User: Here is the target, a metal-binding protein from Bacteroidota: MIKHIDIDDVALHQKIKQKEIVYGGNHNLKIYGTLQCKSGKRMKRENRVFFKTIEQAKKNGYRPCGHCLRADYKNWKNGLV

And here is the starting design, an 88-residue minibinder: SSKLRRRIIRIIIKLIIIIKKFMKTRDYKKAKRLTKRAARLAEKLGDDYALDDVVDQIERVVDLGEELNEPMDDLFDEIIEDAKDLLN

Co-folded model of the target and the binder:
Amino acid sequence: MIKHIDIDDVALHQKIKQKEIVYGGNHNLKIYGTLQCKSGKRMKRENRVFFKTIEQAKKNGYRPCGHCLRADYKNWKNGLV
Amino acid sequence: SSKLRRRIIRIIIKLIIIIKKFMKTRDYKKAKRLTKRAARLAEKLGDDYALDDVVDQIERVVDLGEELNEPMDDLFDEIIEDAKDLLN
Repeated sequence: MIKHIDIDDVALHQKIKQKEIVYGGNHNLKIYGTLQCKSGKRMKRENRVFFKTIEQAKKNGYRPCGHCLRADYKNWKNGLV
Repeated sequence: SSKLRRRIIRIIIKLIIIIKKFMKTRDYKKAKRLTKRAARLAEKLGDDYALDDVVDQIERVVDLGEELNEPMDDLFDEIIEDAKDLLN
């Protein structure tokens, strides 16, 4: 997990191109989603984190976004019932 | 219906604004009560997982703010913008 405040924009862009960063998340909300998610793009840098894989996000206690990862969110929500 | 969905989303946005006011005065009991009202409204739409996510975020931020004893305005403002996107 990489915090947005710990990486500059050039290094971030390079890691995205190299697929070392594939997902984003909100540290306080514990939500992960795609890098293209509108909610993620509005998020303050202090709240934003990055992941390489869904497994990494889940290991850190993050849940899928109900907007950009609707199917994963549905499965997560139903597994809590 | 799309009219019912938009009406419910607008009500939930108003509830978030009121929840923010209760968080500022540390009235976490009233904030949680309004959060449950938002959850019941979202349930009326059934398979609206994007709106369910908004309610789950409200619940998370209220709990986090109570734990930290902080109003959490910035996180509630993010949730409001997410909810507004659902109105399109």

How does it sit on the target?

Expert: It uses its third and fourth helices. Helix 3 runs from the target's Tyr73, Lys74 and Lys77, past Arg63 and Gly66, to Asn28, Leu29 and Ile31. Helix 4 faces the target's Asn26, Asn28, Ser39, Arg42 and Lys44. All structures and effects on binding here are computed, not measured in an experiment.

User: The first step changes the binder at two places, Asp53Gln and Leu86Lys. Does that strengthen or weaken the complex?

Expert: It is predicted to weaken it greatly, with no reliable pose. Asp53, on helix 3, forms a salt bridge with the target's Arg63, hydrogen-bonds to Gly66's backbone and rests against Tyr73. Leu86, on helix 4, only grazes the target's His67. Losing the aspartate's charge is the likelier cause, but the changes come together.

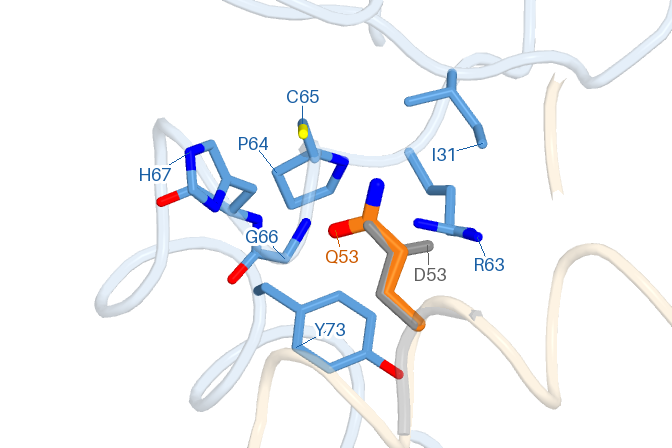
Asp53Gln, overlaid on the earlier pose, with the old side chain gray, the new one orange and target residues, including Arg63, Gly66 and Tyr73, blue. Each close-up shows one of several predicted models, with close polar atoms joined by dashes; the description keeps to bonds found in a majority of the models.

User: Assess whether Asp53Met alone damages binding.

Expert: It does; predicted binding suffers badly, and the placement becomes uncertain. Methionine has no charge to pair with the target's Arg63 and is a poor hydrogen-bond partner for Gly66, which probably explains the loss.

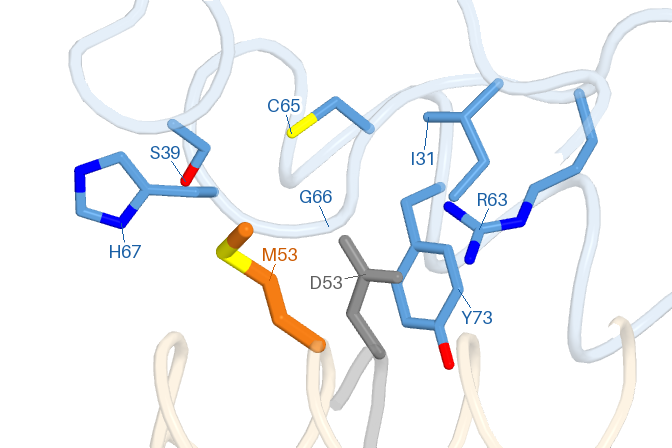
Asp53Met beside the target's Arg63, Gly66 and Tyr73.

User: Is binding impaired by Asp53Leu with Asp85Gln?

Expert: Yes, severely, in the prediction, and no trustworthy pose emerges. Each change removes a charge that pairs with a target arginine: Asp53 with Arg63, and Asp85, on helix 4, with Arg42. This step cannot apportion the blame.

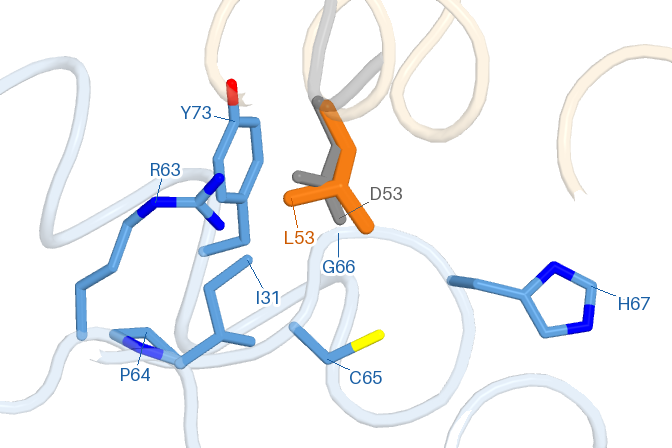
Asp53Leu, overlaid on the earlier pose, near the target's Arg63, Gly66 and Tyr73.

User: With Asp56Ala and Arg60Ile, would the binder hold on more firmly?

Expert: No, less firmly, by the prediction, and its position is unclear. On helix 3, Asp56 hydrogen-bonds to the target's Tyr73 and pairs with Lys77, while Arg60 bonds to Asn28's backbone and lies against Leu29. Neither nonpolar replacement can supply those bonds, so either could be responsible.

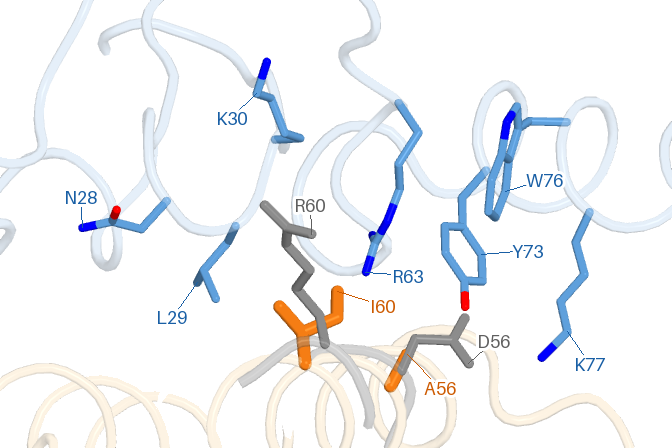
Asp56Ala and Arg60Ile with the target's Asn28, Leu29, Tyr73 and Lys77.

User: What is the net effect of Leu75Gln?

Expert: A large predicted loss, without a dependable pose. Leu75, on helix 4, leans against the target's Asn28. That modest contact hardly explains so large an effect; leucine may also help hold the binder's helices together.

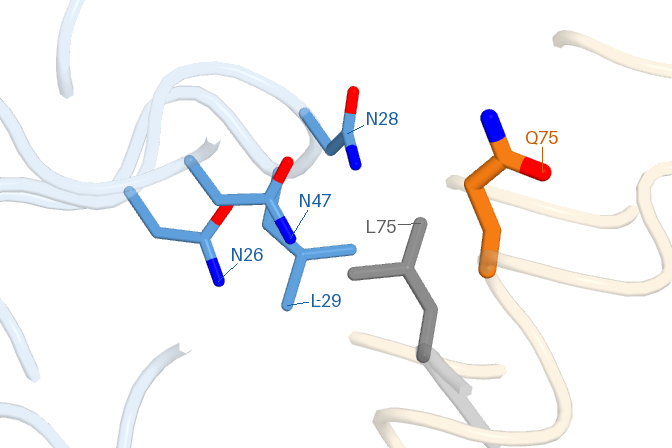
Leu75Gln near the target's Asn26, Asn28 and Leu29.

User: Does Asp47Glu improve on the current lead?

Expert: No, predicted binding is on a par. Asp47, in a binder loop, only brushes the target's Arg70, and glutamate keeps the charge but finds no lasting partner. The starting design remains the lead.

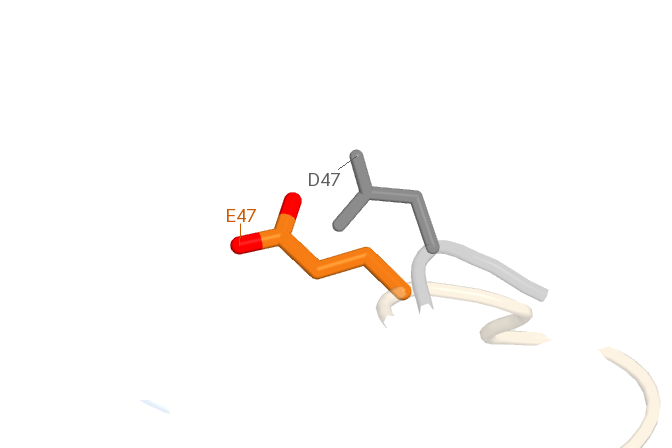
Asp47Glu, with no target residue near enough to draw.

User: Do Ala50Phe and Asp52Glu together strengthen or weaken the complex?

Expert: They weaken it sharply in the prediction, leaving the pose unresolved. On helix 3, Ala50 just reaches the target's Gly66, and Asp52 sits against Tyr73. Both replacements are larger, so crowding is plausible at either site.

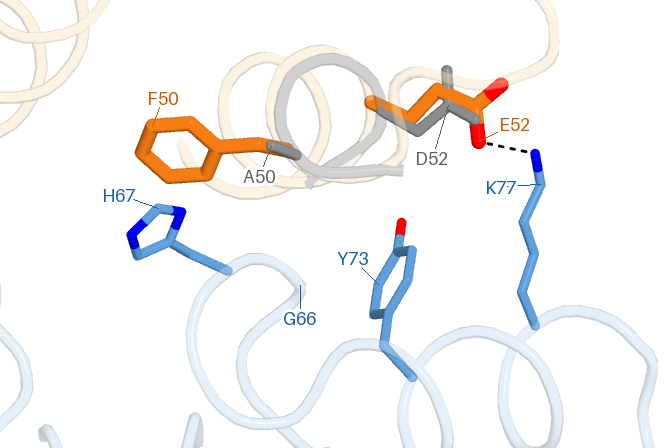
Ala50Phe and Asp52Glu with the target's Gly66, His67 and Tyr73.

User: Assess whether Asp53Leu by itself damages binding.

Expert: It does; predicted binding falls steeply, with no credible pose, so this change is harmful even without Asp85Gln. Leucine resembles aspartate in shape but cannot bond to the target's Arg63 or Gly66, suggesting that filling the space is not enough.

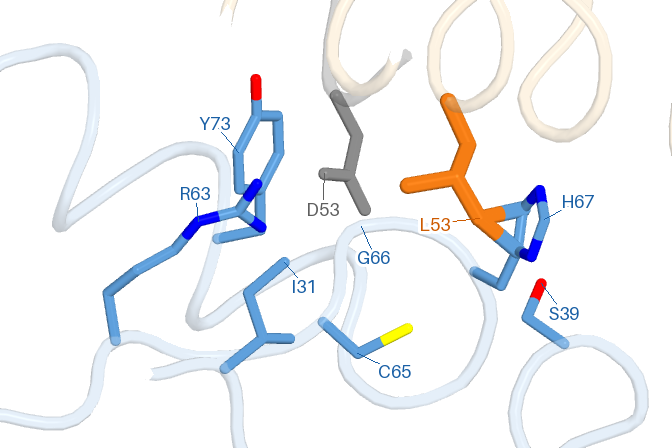
Asp53Leu beside the target's Arg63, Gly66 and Tyr73.

User: Is binding impaired by Glu78Tyr with Asp82Leu?

Expert: Not at all; it is predicted to be enhanced, and this becomes the current lead. On helix 4, Glu78 hydrogen-bonds to the target's Asn26, whereas Tyr78 lies against Leu29, Arg42 and Met43 and bonds to Ser39's backbone. Leu82 trades the aspartate's bonds with the target's Ser39 and Arg42 for packing against Ser39. The binder's Glu81 gains a salt bridge to Arg42, and its Asp52 a backbone hydrogen bond to Tyr73. Broader nonpolar contact probably helps, though the changes share the credit.

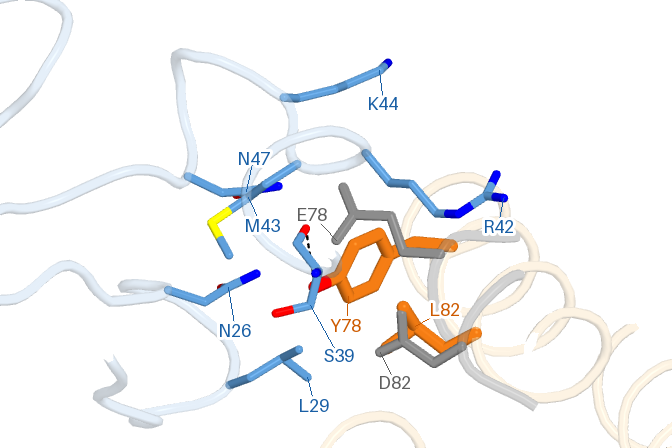
Glu78Tyr and Asp82Leu among the target's Asn26, Leu29, Ser39, Arg42 and Met43.

User: Would adding Asp52Tyr give a firmer hold?

Expert: No, the predicted hold is far weaker, and the binder has no settled position. Asp52 nestles against the target's Tyr73 and bonds to it through the backbone. A bulky ring may prevent that close approach.

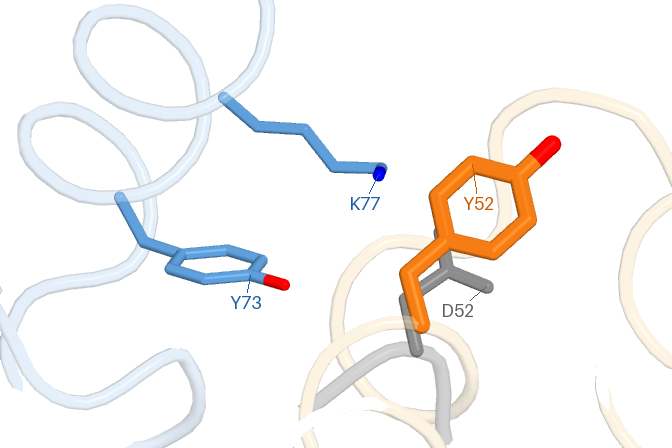
Asp52Tyr next to the target's Tyr73 and Lys77.

User: What is the net effect of Tyr49Pro on the current lead?

Expert: A predicted gain, so it is carried forward. Tyr49 contacts the target's Tyr73 and Lys74; proline keeps both and adds Arg70, while the binder's Asp47 gains a salt bridge with Lys74. Proline is often tolerated near the start of a helix, as here in helix 3, and its compact ring may allow a closer fit.

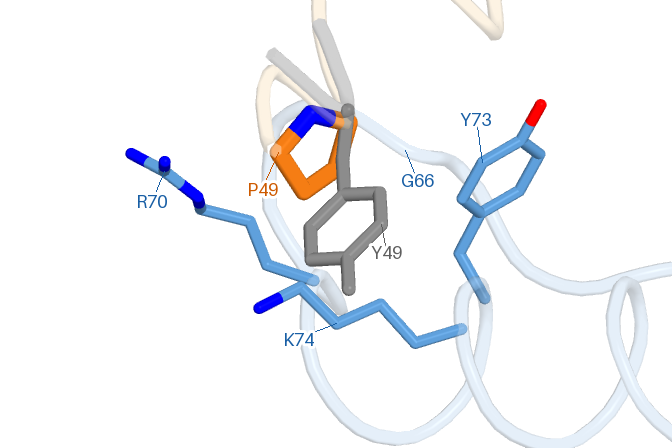
Tyr49Pro with the target's Arg70, Tyr73 and Lys74.

User: Does Asp52Leu with Arg60Gln improve on the current lead?

Expert: No, predicted binding declines heavily, and the pose is uncertain. Leucine puts a nonpolar group where Asp52 meets the target's Tyr73, and glutamine may be too short to reach Asn28's backbone as Arg60 does. Either could matter.

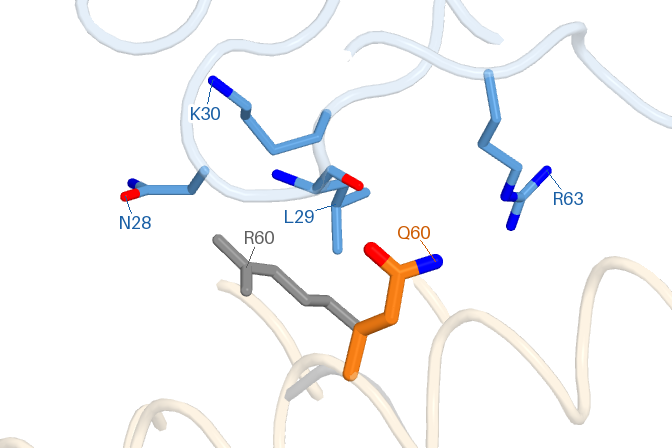
Arg60Gln, overlaid on the earlier pose, near the target's Asn28 and Leu29.

User: Do Asp53Ser and Tyr78Glu strengthen or weaken the complex?

Expert: They are predicted to weaken it greatly, with no convincing placement. Serine cannot form Asp53's salt bridge with the target's Arg63, and glutamate gives up the ring that covers Leu29, Arg42 and Met43. With both helices altered, the effects are inseparable.

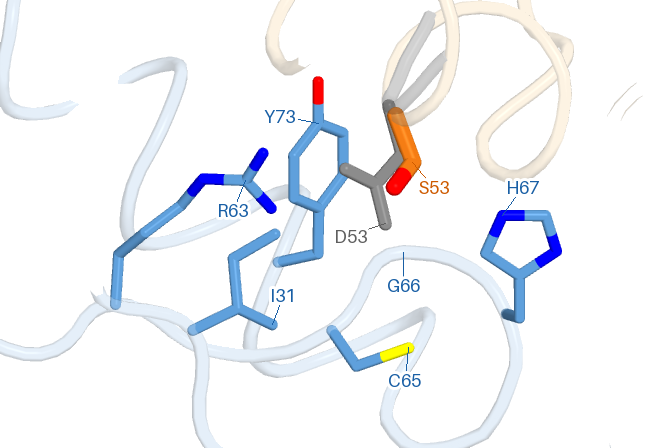
Asp53Ser, overlaid on the earlier pose, near the target's Arg63, Gly66 and Tyr73.

User: Assess whether Ala50Met with Leu68Lys damages binding.

Expert: It doesn't; predicted binding improves, and both changes join the current lead. Ala50 by now touches the target's His67, and methionine's long, flexible chain reaches Arg70 as well. Leu68, also on helix 3, has no stable target contact, and lysine only skims Asn28. The contacts point toward Met50, but neither change is tested alone.

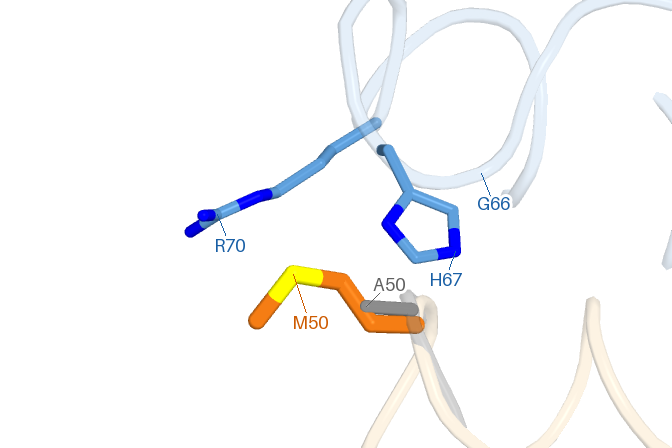
Ala50Met with the target's Gly66, His67 and Arg70.

User: Is binding impaired by Gln57Glu?

Expert: Yes, strongly, according to the prediction, which yields no reliable pose. Gln57, on helix 3, rests on the target's Leu29 and Ile31. Glutamate has nearly the same shape, so the likely cost is burying a charge against those nonpolar side chains.

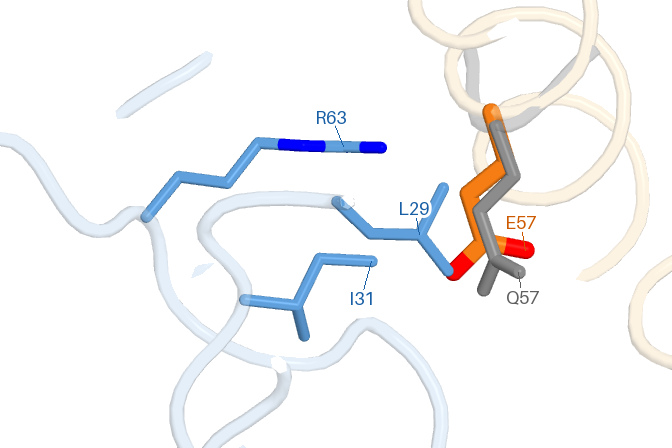
Gln57Glu beside the target's Leu29, Ile31 and Arg63.

User: With Asp47Gln and Arg60Tyr, would the binder hold on more firmly?

Expert: No, it is expected to hold less firmly. Gln47 loses the salt bridge to the target's Lys74. Tyr60 still touches the target's Leu29 but drops the bond to Asn28's backbone. Nearby, the binder's Leu75 picks up Leu29, while its Gln57 loses Leu29 and its Leu64 loses Asn28. A possible repulsion between binder Asp74 and target Glu46 also disappears, but the lost contacts seem to outweigh these gains.

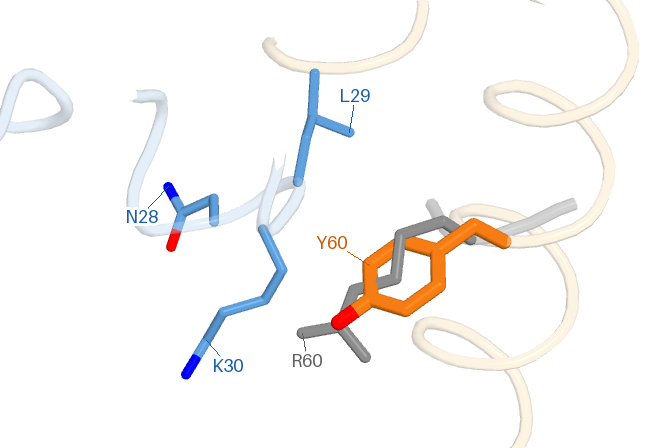
Arg60Tyr with the target's Asn28, Leu29 and Lys30.

User: Which design comes out best overall?

Expert: The one carrying Tyr49Pro, Ala50Met, Leu68Lys, Glu78Tyr and Asp82Leu, predicted to bind far better than the start, with a confidently modelled interface: SSKLRRRIIRIIIKLIIIIKKFMKTRDYKKAKRLTKRAARLAEKLGDDPMLDDVVDQIERVVDLGEEKNEPMDDLFDYIIELAKDLLN

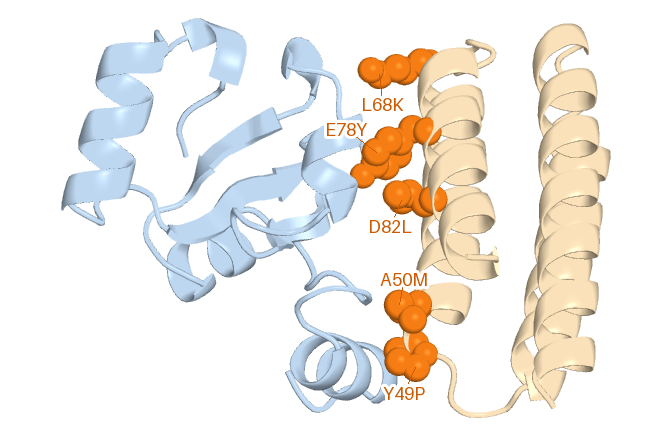
The final complex, with the target pale blue, the binder pale orange and the changed side chains as orange spheres.

User: What does this target want from a binder?

Expert: On helix 3, the predictions favor aspartate at 53, facing the target's Arg63, Gly66 and Tyr73; every variant replacing it fares far worse. They favor a small aspartate at 52, neutral glutamine at 57 against Leu29 and Ile31, and compact proline at 49. Paired changes also support methionine at 50, arginine at 60 for Asn28's backbone, and aspartates at 47 and 56 for the target's Lys74 and Lys77.

On helix 4, they favor leucine at 75 and the combination of Tyr78 and Leu82 around the target's Ser39 and Met43, with the acidic Glu81 and Asp85 pairing with Arg42.

They argue against losing the charge at 53, adding a bulky ring at 52, placing an acid at 57, or making 75 polar. Overall, the favored binder meets this target's arginines and lysines with acidic side chains and keeps uncharged ones against its nonpolar patches.